# Reading a nanobody interface: questions on a DUF2442 domain

The target is a DUF2442 domain-containing protein from Spirochaetia, and the binder is a nanobody.

Target sequence: MIQVIQVLPQDNYDVVIYFNNGVIKKYNVGHLVGKGVFKVLEDKKFYRENCTVLNHTLAWTLDGSYDPEHCIDLDPLVLYQEGVVIQDPLEVRA

Starting binder sequence, numbered sequentially along the chain: QVQLVESGGGLVQAEGSLRLSCLVSGDVPPLQLGGWYRQAPGKQREFVARIFALGFPSYADSVRGRFTISKDNSKKTLYLQMGSLQPEDTAVYYCRLVNFYNYWGQGTQVTVSS

Everything below, the structures as well as the verdicts on binding, is computed rather than measured.

## CDR1 and its neighbours

Q: How should the L33->N, R50->M variant be ranked against the reference, here the starting design, in binding the target?

A: Far below the reference, by prediction. In the reference, L33 in CDR1 packs against the target's Q6, L8 and L90, and R50 in CDR2 also rests on L90. With both mutations, the model finds no placement it can trust, so no new contacts can be read. A likely factor is that asparagine puts a polar group where leucine met the greasy L8 and L90, though R50->M changes at the same time. The reference stays.

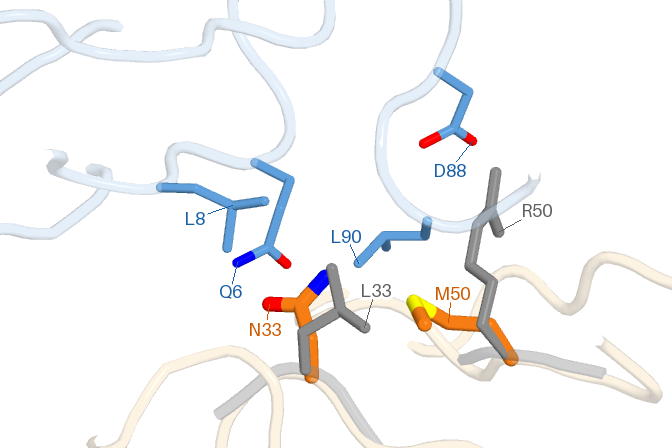
Close-up of L33->N and R50->M, laid onto the earlier design's pose, with the old side chains gray, the new ones orange and the target's Q6, L8, D88 and L90 blue. Dashes in these pictures mark polar contacts in a single prediction; the text goes by what most predictions agree on, which may be fewer bonds.

Q: Suppose L33->I and R96->Q were introduced into the binder. What would happen to its binding?

A: It would probably weaken, the prediction says. I33 still packs on the target's Q6 and L90 but loses L8. In CDR3, R96 only grazes L90, and Q96 has no lasting contact. New contacts from L31 to Q6 and from L54 to I5 don't make up the difference. Isoleucine is as greasy as leucine, so the inference is that side-chain shape matters at 33 as well as polarity. The reference is unchanged.

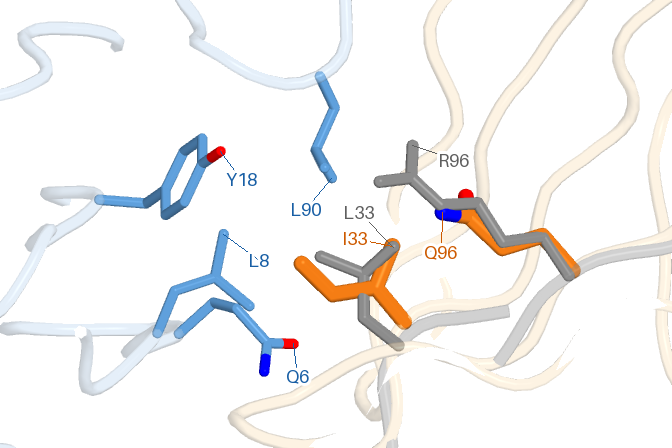
Close-up of L33->I and R96->Q, with the target's Q6, L8, Y18 and L90.

Q: What does the combination L31->Y, R50->L, N99->S do to the binder's affinity for the target?

A: Lowers it, as modelled. Y31 in CDR1 keeps the packing on the target's T52, and L50 in CDR2 keeps its packing on L90. The visible losses lie elsewhere: in CDR3, N99 packs on P9 while S99 makes only passing contact with L8 and P9, and L33 no longer reaches L8. Serine's smaller size may explain the thinner contact at 99, but the three mutations can't be separated. The reference is kept.

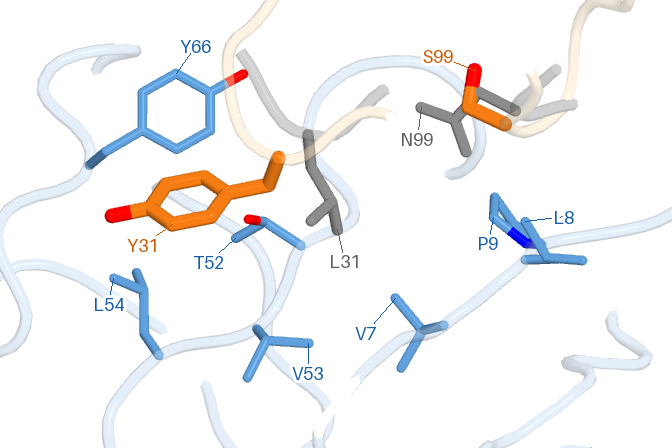
Close-up of L31->Y and N99->S, with the target's V7, L8, P9, T52, V53, L54 and Y66.

Q: Would the L33->Q, N99->F variant be preferred over the reference for engaging the target?

A: No, the reference is predicted to bind much better. L33 packs on the target's Q6, L8 and L90, and N99 on P9; the double mutant yields no dependable arrangement in which to look for replacements. Glutamine is polar, so it plausibly suits the greasy L8 and L90 poorly. What phenylalanine does at 99 can't be isolated. The reference stands.

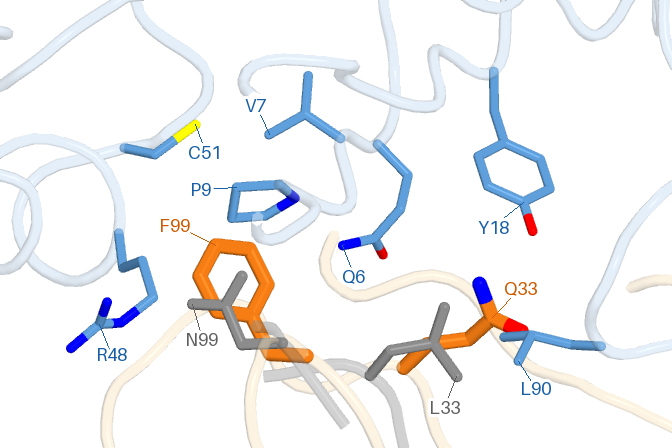
Close-up of N99->F and L33->Q, with the target's Q6, V7, P9, Y18, R48, C51 and L90.

## CDR2 and the far side of CDR3

Q: What does R50->Y together with Y101->W do to binding?

A: It weakens binding in the prediction. Y50 in CDR2 keeps the packing on the target's L90 and adds packing and an H-bond to D88. At the other end, Y101 in CDR3 both packs on E49 and H-bonds to it, whereas W101 merely skims R48. The lost E49 contacts may outweigh the gains at D88, although the pair was only judged together. The reference carries on.

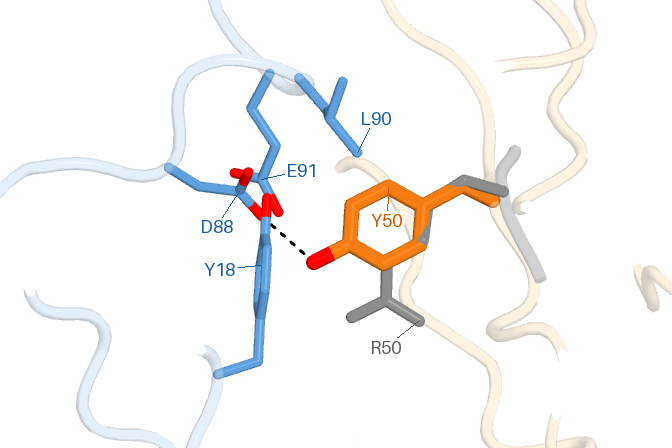
Close-up of R50->Y, with the target's Y18, D88, L90 and E91.

Q: Does the binder bind the target better with F56->T and R96->S?

A: No, much worse, by prediction. F56 in CDR2 packs on the target's I5, and R96 in CDR3 lies only at the edge of L90. The variant gives no reliable pose, so its contacts are unknown. Threonine is smaller and more polar than phenylalanine, which probably makes it a weaker partner for greasy I5; the share owed to R96->S is unclear. The reference remains.

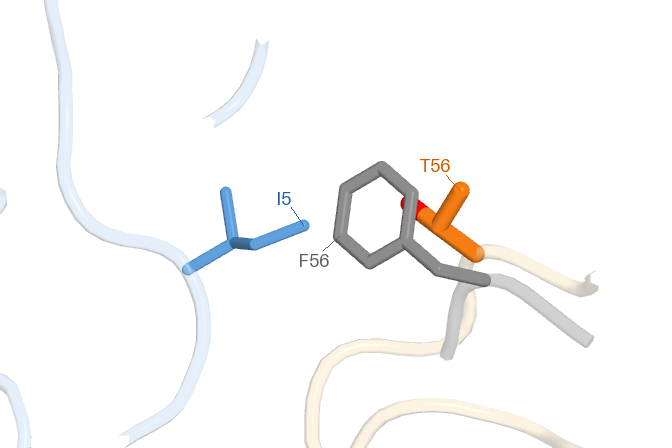
Close-up of F56->T, with the target's I5.

## The tips of CDR1 and CDR2

Q: How should the L31->R, L54->A variant be ranked against the reference in binding the target?

A: Above the reference, by prediction. L31 in CDR1 packs on the target's T52. R31 instead uses its side chain to H-bond to the backbone of V53, and its own backbone H-bonds to Q6. In CDR2, L54 hardly meets I5, while A54 packs on it and forms a backbone-to-backbone H-bond. A53 gains a similar bond to I5, and the side chain of N99 reaches the backbone of C51. Y37 and S58 lose their H-bonds to L90 and E91. Arginine's polar, charged group probably helps at 31, but the two mutations arrive together. This variant becomes the reference.

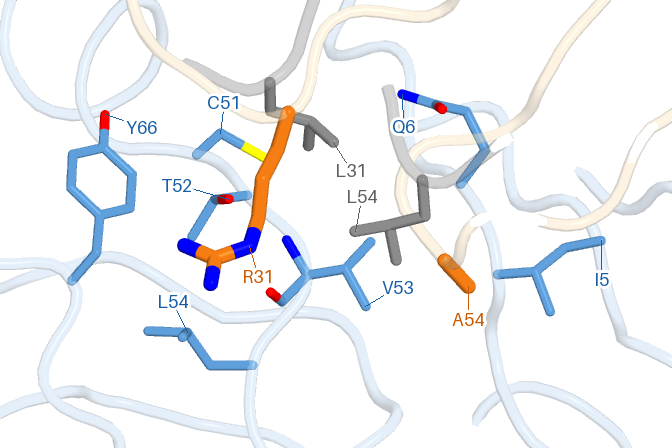
Close-up of L31->R and L54->A, with the target's I5, Q6, C51, T52, V53, L54 and Y66.

## F100 and its surroundings

Q: Suppose F52->W and F100->L were introduced into the binder. What would happen to its binding?

A: It would probably weaken, and by a large margin. W52 in CDR2 packs on the same target residues as F52: I5, Q6 and Y18. In CDR3, F100 packs on P9, Q10, D11 and R48, but L100 keeps only R48. N99 also loses P9 and the C51 backbone, and R31 its backbone H-bond to Q6. The likely reason is that leucine lacks the broad aromatic face that covers this patch. The reference is retained.

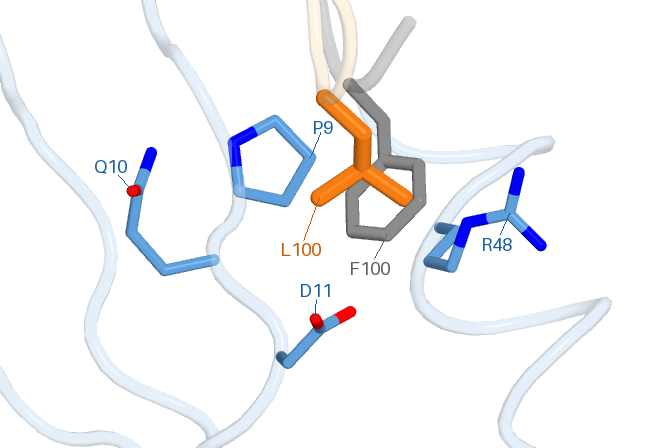
Close-up of F100->L, with the target's P9, Q10, D11 and R48.

Q: What does Q32->E with F100->L do to the binder's affinity for the target?

A: Lowers it a great deal, as predicted. E32 in CDR1 brushes the target's Q6 just as Q32 does. L100 packs on R48 and E49 but gives up P9, Q10 and D11. N99 again loses P9 and C51, and A53 its bond to I5; Y37 and V98 gain contacts with E91 and L90. The smaller, non-aromatic leucine is again the plausible weak point, though Q32->E isn't cleared. The reference holds.

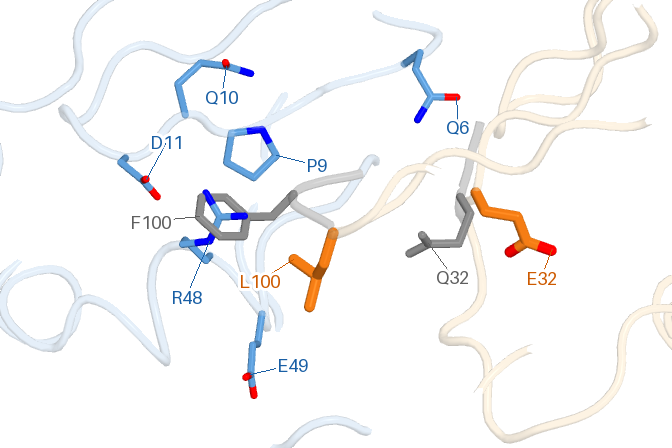
Close-up of F100->L and Q32->E, with the target's Q6, P9, Q10, D11, R48 and E49.

Q: Would the L33->K, Y101->A variant be preferred over the reference for engaging the target?

A: No, the reference is predicted to bind far better. In the reference, L33 packs on the target's Q6 and Y101 on E49. The variant has no pose firm enough to interpret. Lysine's charge is costly to bury, which may count against it at 33, while alanine leaves little side chain to cover E49. The two effects can't be told apart. The reference is not replaced.

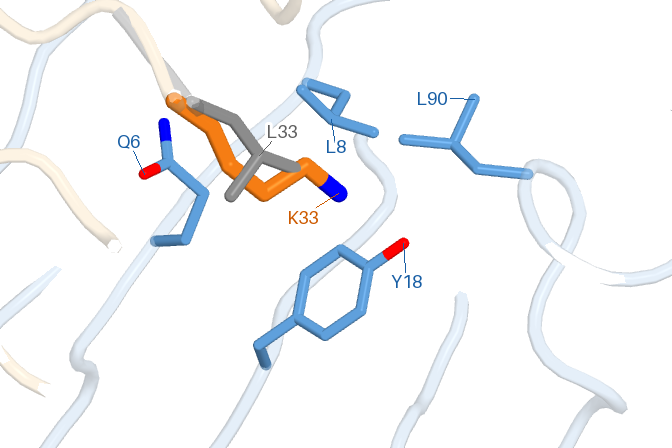
Close-up of L33->K, laid onto the earlier design's pose, with the target's Q6, L8, Y18 and L90.

## The CDR2 edge and the CDR3 base

Q: What does the set Q32->A, F56->I, S58->E do to binding?

A: It strengthens binding in the prediction. I56 in CDR2 packs on the target's I5 as F56 does, so a greasy partner is preserved. A32 touches Q6 as lightly as Q32, and neither S58 nor E58 has a lasting contact. The gains are in the framework: Y37 packs on E91 and H-bonds to its backbone, and F47 packs on V92. N99 loses P9 and C51. The contacts don't show which mutation is responsible. The triple mutant is the new reference.

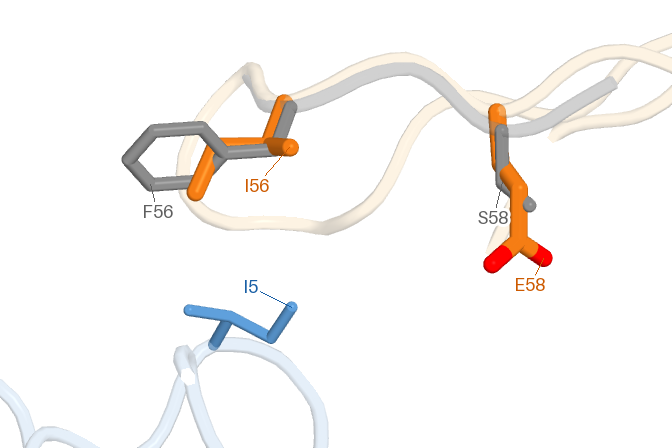
Close-up of F56->I and S58->E, with the target's I5.

Q: Does the binder bind the target better with R96->G and V98->I?

A: No, much worse, by prediction. The binder shifts on the target. V98 in CDR3 packs on L8 and L90, but I98 has no lasting contact; R96 had only slight contact with L90 and E91, and G96 has none. Y37 loses E91, and A53 its bond to I5. Isoleucine is still greasy, so polarity isn't the explanation; its extra bulk might be, but R96->G is equally open to blame. The reference is kept.

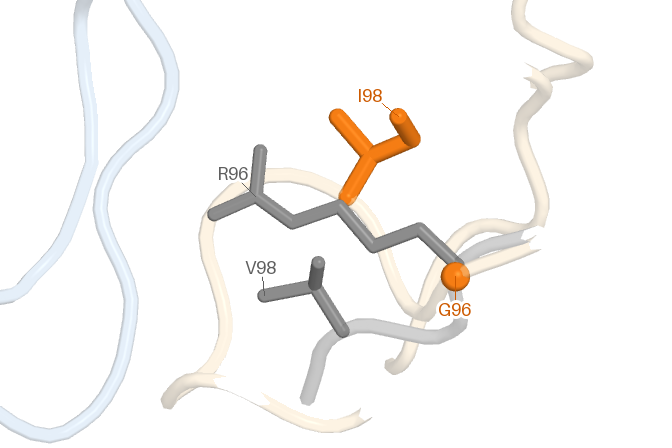
Close-up of V98->I and R96->G, with the old binder laid onto the new pose and no target residue close enough to be drawn.

Q: How should the F52->Y, N99->K variant be ranked against the reference in binding the target?

A: Far below the reference, by prediction. Y52 in CDR2 packs on the target's I5, Q6 and Y18, exactly as F52 does. K99 in CDR3 even gains a side-chain H-bond to the backbone of C51, where N99 only grazes L8 and P9. Yet the pose moves, and Y37 and F47 lose E91 and V92. The contacts at the mutated positions don't explain the drop. The reference stays in place.

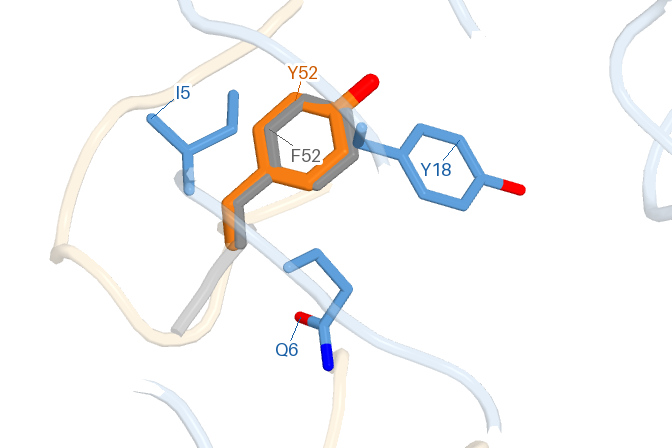
Close-up of F52->Y, with the target's I5, Q6 and Y18.

## The start of CDR1 and its arginine

Q: Suppose P29->L and N102->D were introduced into the binder. What would happen to its binding?

A: It would likely improve. Neither new side chain has a lasting contact: P29 in CDR1 only brushed the target's E49 and Y66, and N102 in CDR3 touched nothing. The gains fall nearby. The backbone of D27 H-bonds to Y66, and the side chain of R31 packs on E49 and H-bonds to its backbone, a pairing that opposite charges should favor. Y37 loses E91. How the mutations bring this about isn't visible. This variant becomes the reference.

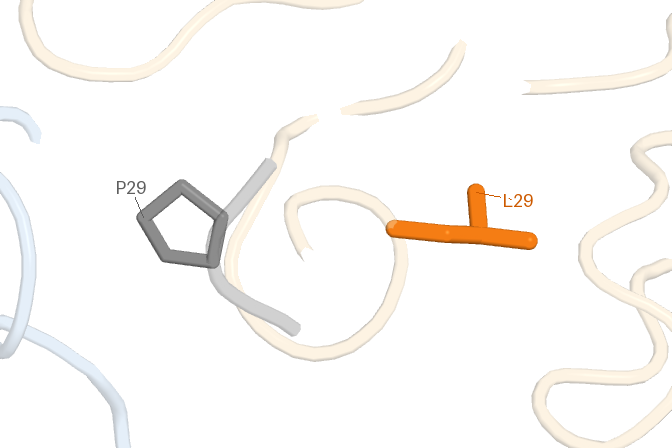
Close-up of P29->L, with the old binder laid onto the new pose and no target residue close enough to be drawn.

Q: What does R31->K with Y101->D do to the binder's affinity for the target?

A: Nothing meaningful; predicted affinity holds steady. K31 in CDR1 keeps the backbone H-bond to the target's Q6, the side-chain H-bond to the backbone of E49 and the packing on T52. It loses the packing on E49 and the H-bond to Y66. In CDR3, Y101 barely met R48 and D101 meets nothing. Keeping the positive charge at 31 probably preserves most of what matters there. With no gain, the reference is unchanged.

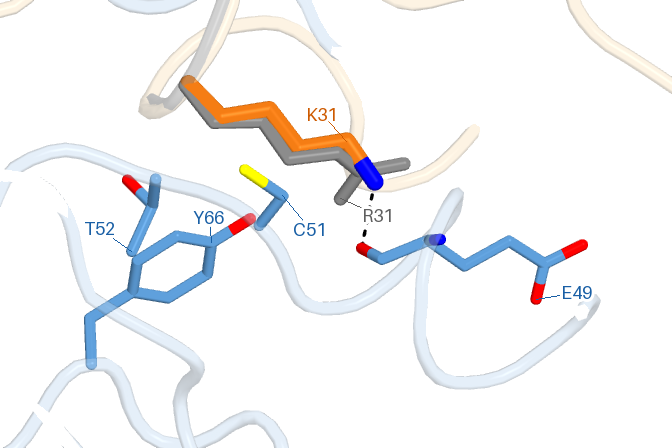
Close-up of R31->K, with the target's E49, C51, T52 and Y66.

## CDR2 and the outer face of CDR1

Q: Would the R50->I, A53->P, V98->T variant be preferred over the reference for engaging the target?

A: No, the reference is predicted to bind far better. There, R50 forms a salt bridge with the target's D88 and packs on V92, the backbone of A53 H-bonds to Q6, and V98 packs on L8 and L90. The variant's placement is too uncertain to say what survives. Isoleucine has no charge to pair with D88, a likely part of the loss, but three mutations share it. The reference continues.

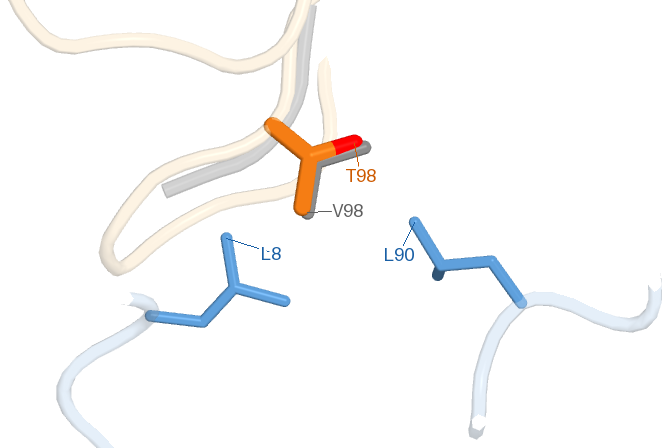
Close-up of V98->T, laid onto the earlier design's pose, with the target's L8 and L90.

Q: What does D27->N with I56->L do to binding?

A: Nothing notable; predicted binding holds steady. N27 in CDR1 keeps the backbone H-bond to the target's Y66, packs on it, and adds a side-chain H-bond to the backbone of G64. R31 also packs on Y66. L56 in CDR2 packs on I5 as I56 does, one greasy side chain standing in for another. The extra contacts bring no predicted advantage, and the reference stays.

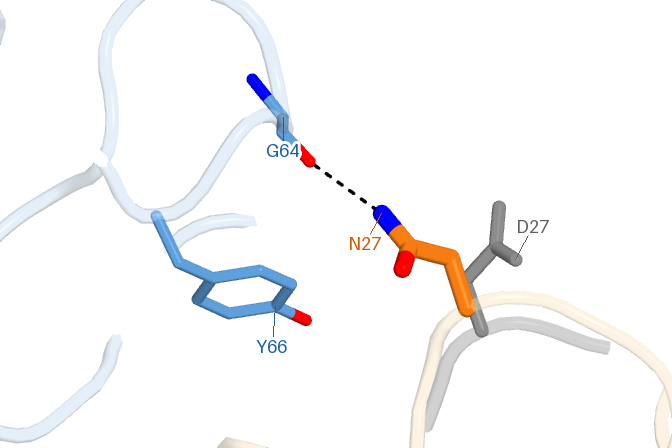
Close-up of D27->N, with the target's G64 and Y66.

Q: Does the binder bind the target better with P30->D and A53->V?

A: No, about the same, by prediction. D30 in CDR1 still packs on the target's Y66, and its backbone H-bonds to T52. V53 in CDR2 keeps the backbone H-bond to Q6 and packs on Q6 and the target's own V53. D27 trades its backbone H-bond to Y66 for a side-chain one, and L33 loses L90. Gains and losses may roughly cancel. The reference is not replaced.

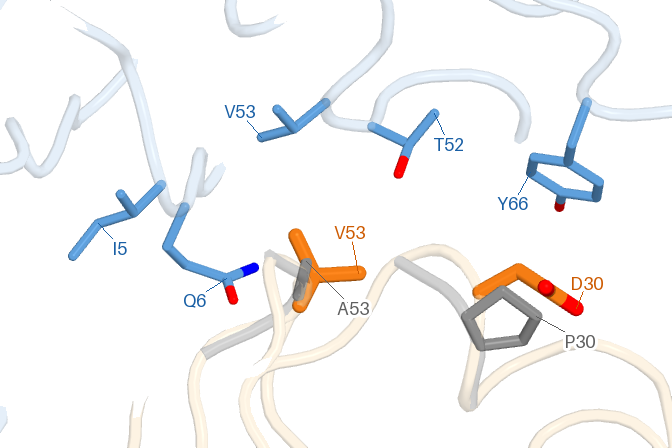
Close-up of A53->V and P30->D, with the target's I5, Q6, T52, V53 and Y66.

## The whole interface

The best design overall is the one that gained P29->L and N102->D, on top of L31->R, L54->A, Q32->A, F56->I and S58->E. It is predicted to bind far better than the starting design.

Final binder sequence: QVQLVESGGGLVQAEGSLRLSCLVSGDVLPRALGGWYRQAPGKQREFVARIFAAGIPEYADSVRGRFTISKDNSKKTLYLQMGSLQPEDTAVYYCRLVNFYDYWGQGTQVTVSS

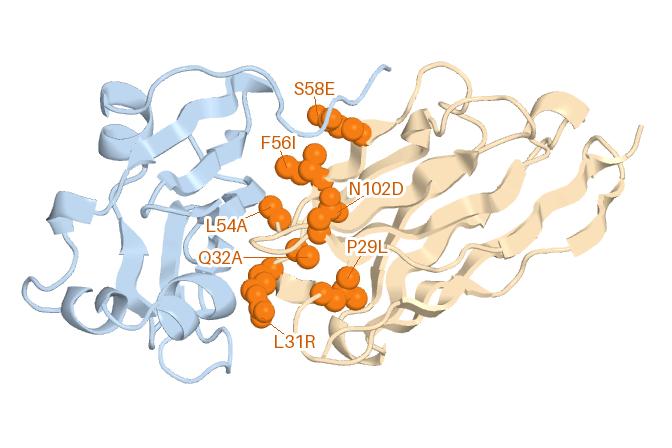
The whole final complex, with the target pale blue, the binder pale orange and the side chains that differ from the start as orange spheres.

## What this target wants from a binder

The predictions favor a greasy center. Keep leucine at 33, against the target's Q6 and L90: asparagine, glutamine, lysine and even isoleucine all came with losses, though always with a second mutation. Keep valine at 98, against L8 and L90, with the same caution. At 56, facing I5, isoleucine and leucine both serve, while threonine appeared in a much weaker variant.

Keep phenylalanine at 100, over P9, Q10, D11 and R48; leucine lost most of that patch both times. Phenylalanine at 52 is also the safer choice, although the contacts don't show why tryptophan and tyrosine fared badly in company.

Charge belongs at the rim. A positive side chain at 31 suits the neighborhood of E49, and lysine can replace arginine there. Arginine at 50 can pair with D88, and every variant without it was predicted to be weaker, never in isolation. Small residues at 53 and 54 sit well beside I5 and Q6; valine is tolerated at 53, while proline came with a large loss.

Avoid polar or charged groups at 33, a smaller side chain at 100, and counting contacts as proof: several variants gained some and were still predicted to bind no better.